# Reading a minibinder's interface with a chorismatase-like protein

The target is a chorismatase FkbO/Hyg5-like N-terminal domain-containing protein from Thioalkalivibrio, possibly just one domain of it. Its site combines strands and loops with the very start of the chain, and offers both nonpolar and charged side chains.

Target sequence: MAPHLHNRLVSPGTTLPDGLHVRLDASAGIHAESGQIEVTPGLEALPPDLYIENWWGDGPARGTSAAPLHLLEFDDVLFAAWQGPDHPLREQTKQAYRQLLNACRERRFEHPARIWNYFSDIHGDEQGQERYQAFCIGRAEALETLEVPLGSMPAATAIGTRQPGLFVYLIATRAPARAIENPRQVSAYHYPERYSPRSPAFARATLLLTATGPMLMVSGTASIVGHESRHPDDVVAQARETVANLQALHDTAGRELPGPSWLRVYLRRPEDRAAVAGVIAEHYKAMKPGPVIQWAQGDICRPELLLEIEGVHA

Starting binder, 64 residues: MSPRDRKIFVYMRLAVEAAGPDLLPAARQVSLNYAMAQGMSEADARALFAEAHREVEEEQRRRQ

In silico complex, binder last:
């Protein structure tokens, strides 16, 4: 059965259906009530683009919350969110993934389709190890405990925030989705150990055939070719390489799929916005209208990467 | 082919690719439901699905 999954990026003040609401503002937390989960993951959007990301399904929304875990179930999609401390990060990540994925299994939503991860001080040291690496280890340990292969994980984003807390949330379906890899990149779960003792576990995109059309959910994508970061210290060249990666991923998923409905651009340095915007506008200049773009400041998983882009084609 | 019919055809091809032989009946049902929701008659949807199926099978043979 094709899932009923819907998504919009909308201005504040828009009336929103029950569902998952993601806001990038100065607050940090998860609030769940009356058919809604609202996530503010401790990451602030750059003004004036204060969009709300809204996901919803069909049928009645059924919420269950027992902190740190919050669930919102529709007929054929599940939204699940977890909030907790971000130290020690390895152990907190292991717990988050165990609880989230067990909840999916128990409710028979066995196909995670998209995951977001936000935590502070991503390049900081924790017990002699980079915190991003600790995150990857904790995730891998949870997957190992649950007997979930690293290569089976869906599209994901991981971004460093400037506020404390670990936020992990996901969309899961009862029907399988198709993982899409990028022909220009090595799959993340095959990265050499020099980037992390346990590989990142995510696909480059997830293609879901919804009841209203195909939906391509694009992972956080940066200027990595093969397994190597490209163009250190050159944000324009990084933006061009990142957009080339996005285009290759689109072409692989299906050249006749529409271009992105929206993109979220994470910038390490907010002053890079104008240069990156120029690259994106040039690439999508034939689209009418072009993608909606939300800009945010965030730290990318490798210190030399200055930007990362995610999005939805629908 | 009209823009609507091309959109439906793309959906059908993606459904066949994802399903493989074991899940083809489910891919057909999902595809017919989508096509009819877009205003296509059941007869036209079945014909278009058969064409999408043939096209995907032909492409998979060329890759061998």
């Amino acid at each position: 059965m094709a899932p009923h999954l819907h998504n919009r990026l909308v201005s504040p003040g828009t009336t929103l259906p029950d569902g998952l609401h993601v806001r990038l503002d100065a607050s940090a937390g998860i609030h769940a009530e009356s058919g809604q989960i609202e996530v503010t993951p401790g990451l602030e959007a750059l003004p004036p683009d204060l969009y709300i990301e809204n996901w919803w399904g069909d049928g009645p929304a059924r919420g269950t919350s027992a902190a740190p875990l919050h669930l919102l179930e529709f007929d054929d999609v599940l939204f699940a969110a977890w909030q907790g401390p971000d130290h020690p990060l390895r152990e907190q990540t292991k717990q988050a993934y165990r609880q989230l994925l067990n909840a999916c299994r128990e409710r028979r939503f066995e196909h995670p389709a998209r995951i977001w991860n936000y935590f502070s001080d991503i390049h900081g040291d924790e017990q002699g190890q980079e915190r991003y690496q600790a995150f990857c280890i904790g995730r891998a340990e949870a997957l190992e405990t649950l007997e979930v292969p690293l290569g089976s994980m869906p599209a994901a984003t991981a971004i460093g925030t400037r506020q404390p807390g670990l936020f992990v949330y996901l969309i899961a379906t009862r029907a399988p989705a198709r993982a899409i890899e990028n022909p220009r990149q090595v799959s993340a779960y095959h990265y050499p150990e020099r980037y992390s003792p346990r590989s990142p576990a995510f696909a480059r995109a997830t293609l879901l055939l919804t009841a209203t059309g195909p939906m391509l959910m694009v992972s956080g994508t940066a200027s990595i070719v093969g397994h190597e970061s490209r163009h250190p210290d050159d944000v324009v060249a990084q933006a061009r390489e990142t957009v080339a990666n996005l285009q290759a991923l689109h072409d692989t998923a299906g050249r006749e799929l529409p271009g992105p409905s929206w993109l979220r651009v994470y910038l390490r340095r907010p002053e890079d916005r104008a240069a990156v915007a120029g690259v994106i506008a040039e690439h999508y200049k034939a689209m009418k209208p072009g993608p909606v773009i939300q800009w945010a400041q965030g730290d990318i998983c490798r210190p030399e990467l200055l930007l990362e882009i995610e999005g939805v084609h629908a | 082919m009209s823009p609507r019919d091309r959109k439906i055809f793309v959906y059908m091809r993606l459904a066949v690719e994802a399903a493989g032989p074991d899940l083809l009946p489910a891919a057909r049902q999902v595809s017919l439901n989508y096509a009819m929701a877009q205003g296509m008659s059941e007869a036209d949807a079945r014909a278009l699905f058969a064409e999408a199926h043939r096209e995907v099978e032909e492409e998979q043979r060329r890759r061998q």

All structures and binding outcomes here are computed, and none is measured in an experiment.

On the binder's first helix, Y11 and L14 lie against the target's L209 and P214, and V10 rests on its E256. Binder R6 and E17 form salt bridges with target E256 and R178, respectively. On the second helix, V30 meets target M1, and Y34 covers target T212 and G213. Each candidate carries one mutation of the incumbent, the best binder so far, and is compared with it.

## 1. A to I at position 15

If we mutate A to I at position 15, do we lose predicted affinity?

Prediction: Yes, affinity falls. Binder A15, on the first helix, only grazes target L209. Branched isoleucine may need more room than this spot allows, though the candidate has no reliable pose to show it. Alanine stays.

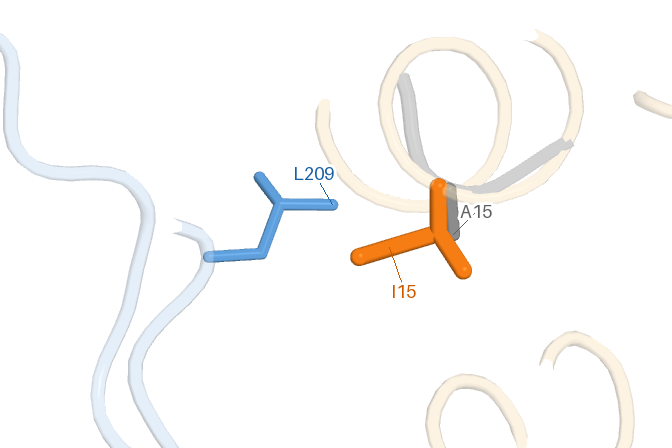
A to I at position 15, overlaid on the incumbent's pose, with the old side chain gray, the new one orange and target L209 blue. The close-ups each come from a single predicted structure, whose polar contacts are dashed; a bond that most other predictions lack is treated as absent in the text.

## 2. Y to G at position 11

Could Y to G at position 11 give the binder a tighter modelled hold?

Prediction: No, a far looser hold. Binder Y11 lies against target L209, G213 and P214 and hydrogen-bonds to the backbone of target T210. The candidate cannot be placed with confidence. Glycine probably forfeits these contacts, and its flexibility may also unsettle the helix. Tyrosine stays.

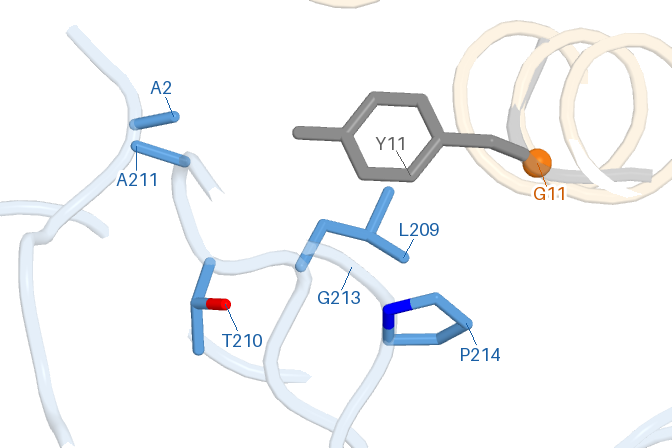
Y to G at position 11, overlaid on the incumbent's pose, with target L209, T210, G213 and P214.

## 3. Y to F at position 34

With Y to F at position 34, is the candidate expected to bind more tightly or more loosely than the incumbent?

Prediction: Neither; it binds about as well. Phenylalanine keeps the ring's contacts with target T212 and G213 and adds neighbouring A211. The tyrosine hydroxyl therefore seems dispensable, but the incumbent keeps Y34.

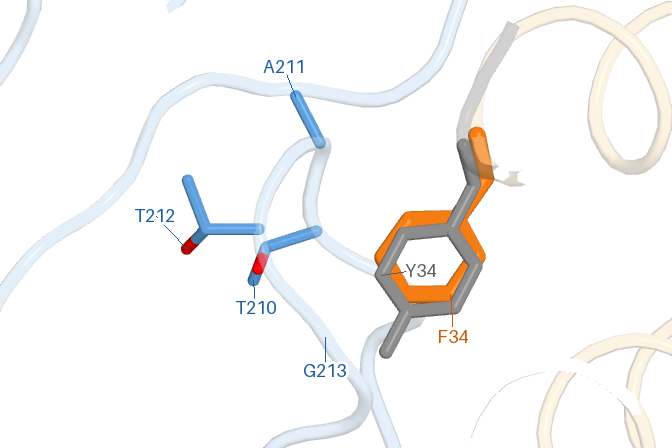
Y to F at position 34, with target A211, T212 and G213.

## 4. Y to N at position 34

Suppose we mutate Y to N at position 34. Is that an upgrade for predicted binding?

Prediction: No, a large downgrade, and the pose becomes uncertain. Target G213 has no side chain, leaving backbone on which a flat ring can rest. Short, polar asparagine probably cannot cover it as tyrosine does. The incumbent stands.

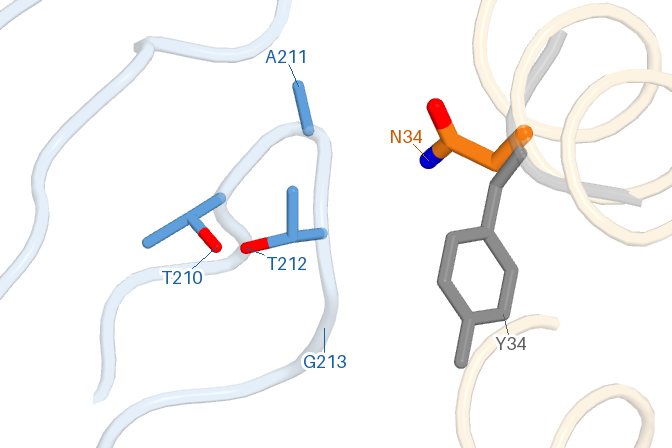
Y to N at position 34, overlaid on the incumbent's pose, with target T210 through G213.

## 5. V to W at position 30

What is the expected affinity change for V to W at position 30?

Prediction: A decrease. Binder V30 makes a compact nonpolar contact with target M1. Tryptophan may be too bulky here, although no dependable pose confirms this. Valine is retained.

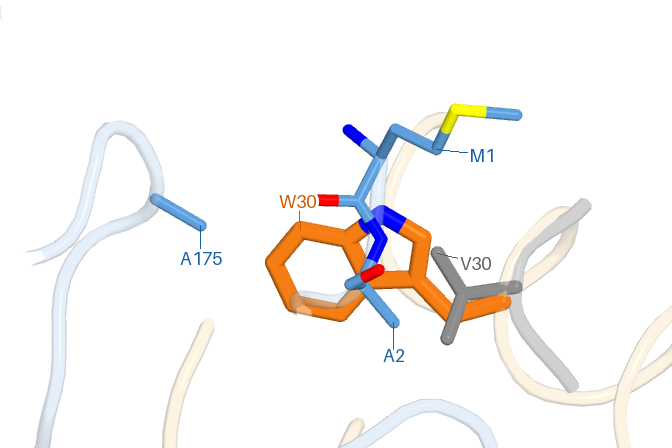
V to W at position 30, with target M1, A2 and A175.

## 6. R to A at position 6

Is R to A at position 6 worth keeping for computed binding?

Prediction: No, binding declines with it, so R6 stays. The candidate's placement is uncertain, but alanine cannot replace arginine's salt bridge to target E256. Losing that charge pair is the likely cost.

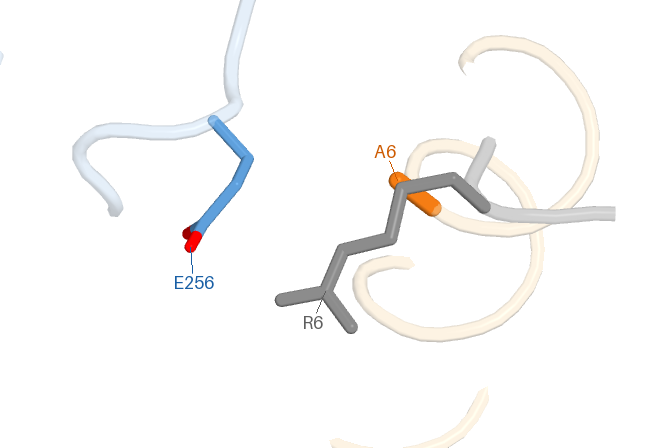
R to A at position 6, with target E256.

## 7. A to I at position 18

If we mutate A to I at position 18, do we lose predicted affinity?

Prediction: No, we gain a great deal. Binder A18, on the first helix, has no consistent contact with the target, whereas isoleucine reaches the target's strand residues R178 and L209. It plausibly fills a gap between the leucine and the nonpolar stem of the arginine. This candidate becomes the incumbent.

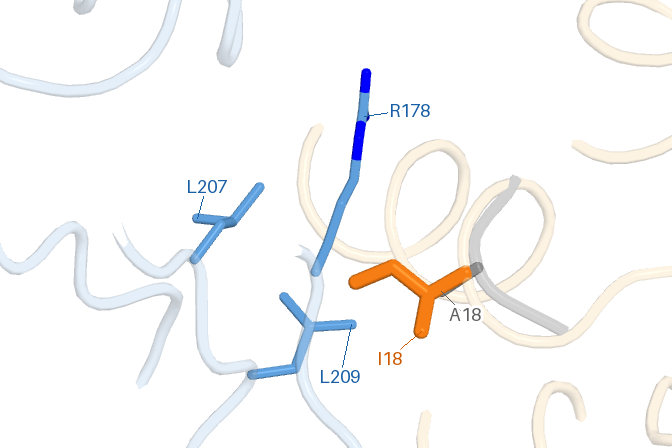
A to I at position 18, with target R178, L207 and L209.

## 8. Y to L at position 34

Could Y to L at position 34 tighten the modelled hold on the target?

Prediction: No, the hold is much looser, and no trustworthy pose emerges. Leucine is nonpolar but lacks the flat face that tyrosine and phenylalanine present to target T212 and G213. Ring shape appears to matter beyond greasiness alone, and Y34 remains.

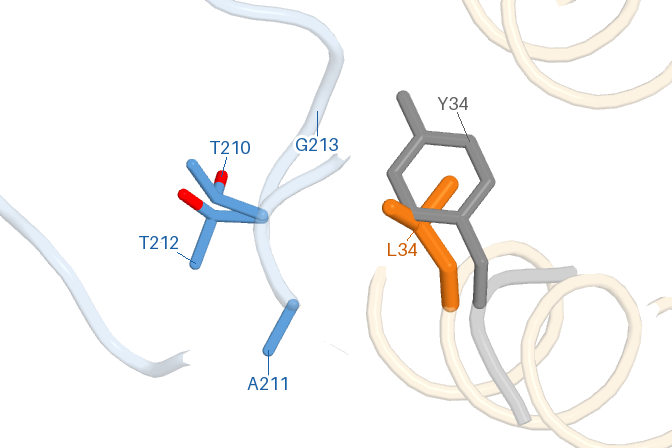
Y to L at position 34, with target T210 through G213.

## 9. A to K at position 15

Does A to K at position 15 make predicted binding tighter or looser than the incumbent's?

Prediction: Far looser, unfortunately. Lysine brings a long, charged chain to where alanine just brushes nonpolar target L209. The pose is unresolved, but together with the isoleucine result this suggests a cramped position. A15 is kept.

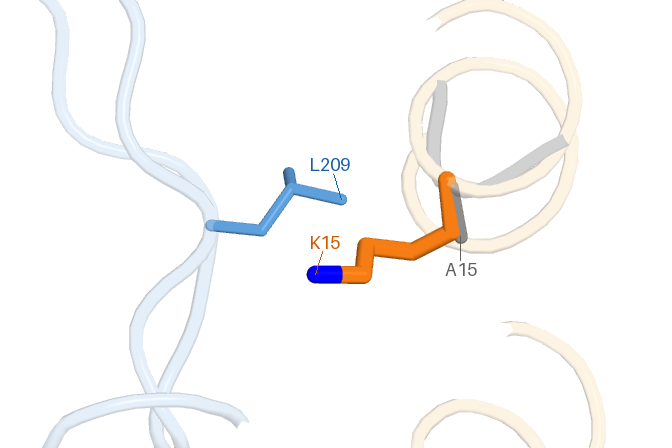
A to K at position 15, overlaid on the incumbent's pose, with target L209.

## 10. A to E at position 26

Suppose we change A to E at position 26. Is that an upgrade for modelled binding?

Prediction: Yes, an upgrade. Binder A26, on the second helix, has no steady partner. Glutamate rests against target M1 and hydrogen-bonds to its backbone, while binder I18, A19 and A27 also gain contact with that methionine. The carboxylate, a good hydrogen-bond acceptor, may help hold the target's N-terminus in place. E26 joins I18 in the incumbent.

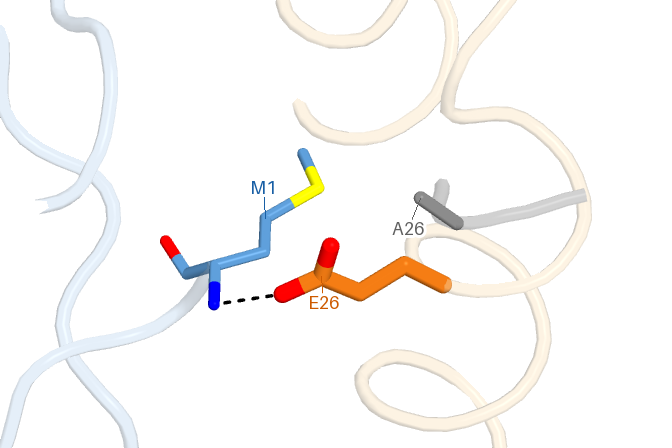
A to E at position 26, with target M1.

## 11. R to N at position 6

What affinity change is expected from R to N at position 6?

Prediction: A decrease. The salt bridge to target E256 disappears, asparagine finds no lasting contact, and binder A27 loses touch with target M1. A polar group apparently cannot stand in for arginine's reach and charge. R6 stays.

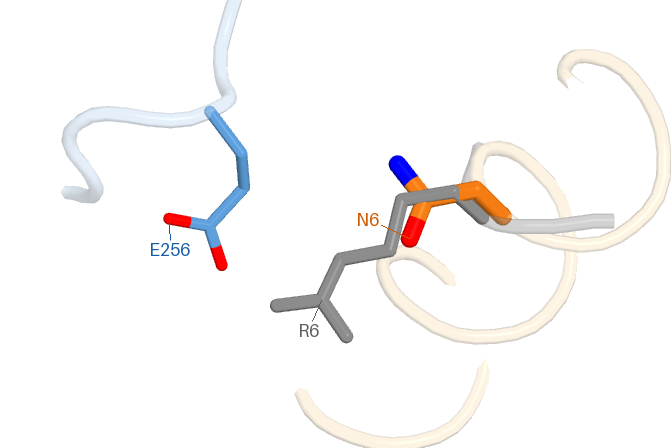
R to N at position 6, with target E256.

## 12. R to K at position 13

If R to K at position 13 is adopted, is it worth keeping for predicted binding?

Prediction: Not especially; binding barely changes. Neither side chain engages the target steadily from this first-helix position, and both are positive, which probably explains the tie. The incumbent is unchanged.

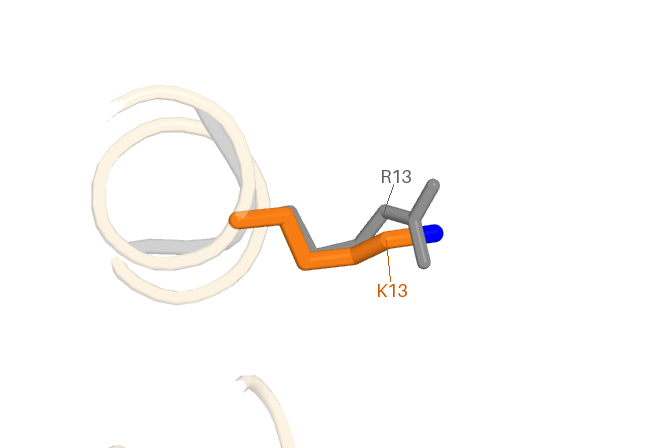
R to K at position 13, with no target residue near enough to draw.

## 13. V to Y at position 10

If we mutate V to Y at position 10, do we lose computed affinity?

Prediction: No, affinity is about the same. Valine touches target E256. Tyrosine keeps that contact, adds target P214 and L257, and hydrogen-bonds to the backbone of target A253. Meanwhile, binder L14 loses target P214. That loss may offset the gains, but the contacts alone do not settle it. V10 remains.

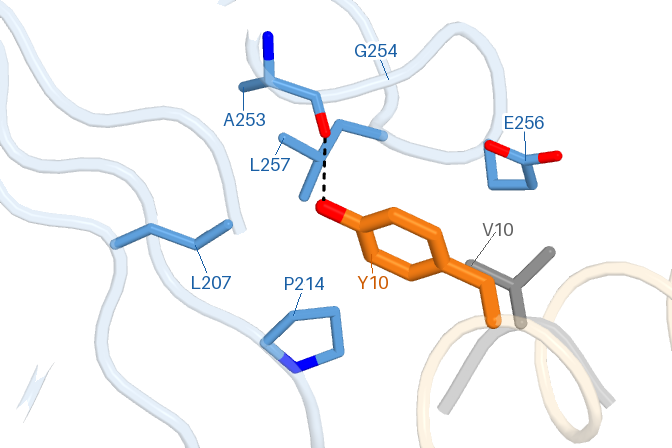
V to Y at position 10, with target P214, A253, E256 and L257.

## 14. A to Y at position 19

Could A to Y at position 19 give the binder a tighter predicted hold?

Prediction: Yes, a tighter hold. On the first helix, alanine touches target M1, whereas tyrosine lies against target P176. Binder I18 gains target L207, while binder I18, E26 and A27 stop packing against target M1. Aromatic rings pair well with proline, and this pairing, with the added leucine contact, may outweigh those losses. Y19 enters the incumbent.

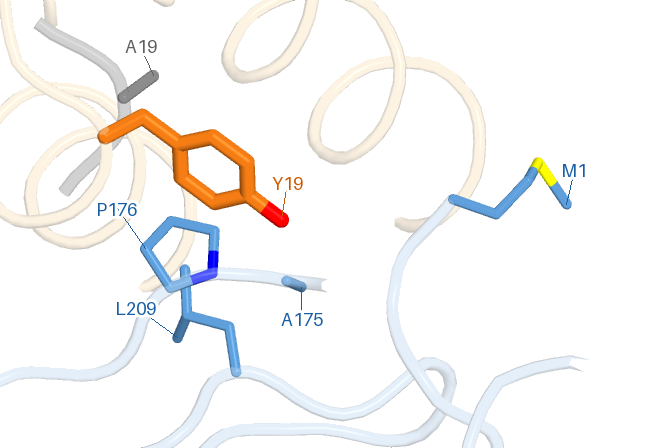
A to Y at position 19, with target M1, A175, P176 and L209.

## 15. Y to F at position 34

In this background, is Y to F at position 34 expected to tighten or loosen binding?

Prediction: Neither; the candidate binds about as well as the incumbent. Both rings cover target T212 and G213, again suggesting that the hydroxyl adds little. Y34 stays.

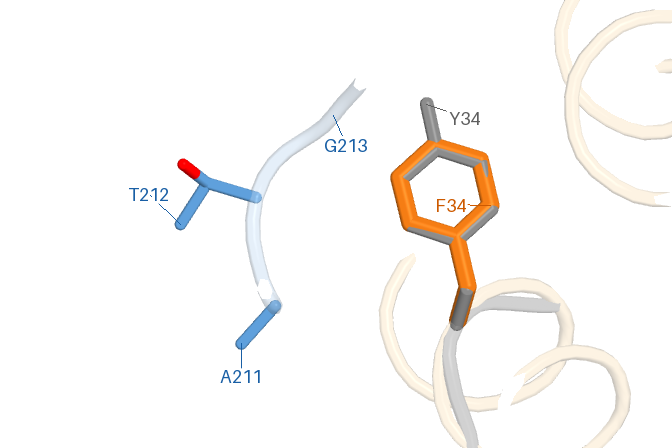
Y to F at position 34, beside target A211, T212 and G213.

## What this target wants

The best design carries A to I at position 18, A to Y at position 19 and A to E at position 26. Its predicted binding is far better than the starting binder's, and its interface is modelled with confidence.

Best sequence: MSPRDRKIFVYMRLAVEIYGPDLLPEARQVSLNYAMAQGMSEADARALFAEAHREVEEEQRRRQ

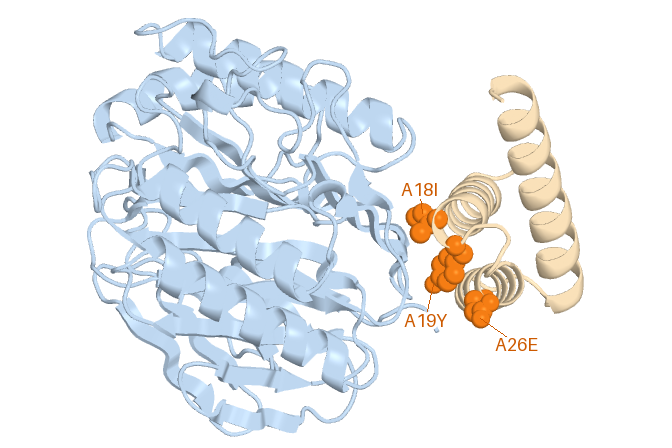
The whole final complex, with the target pale blue, the binder pale orange and side chains that differ from the start as orange spheres.

The predictions favor a first helix that covers the target's L207, L209 and P214 with large, mostly nonpolar side chains: Y11, L14 and I18. Beside them, binder Y19 sets a ring against target P176, and position 10 accepts valine or tyrosine. Salt bridges flank this patch, from binder R6 to target E256 and from binder E17 to target R178, though the latter is untested by mutation.

On the second helix, the predictions favor tyrosine or phenylalanine at position 34 and compact valine at 30. They also favor glutamate at 26 when it is introduced, although it has no steady target contact in the final complex.

The binder changes they argue against are stripping the side chain from position 11, replacing the ring at 34 with a nonaromatic group, removing the positive charge at 6, and adding bulk at 15 or 30.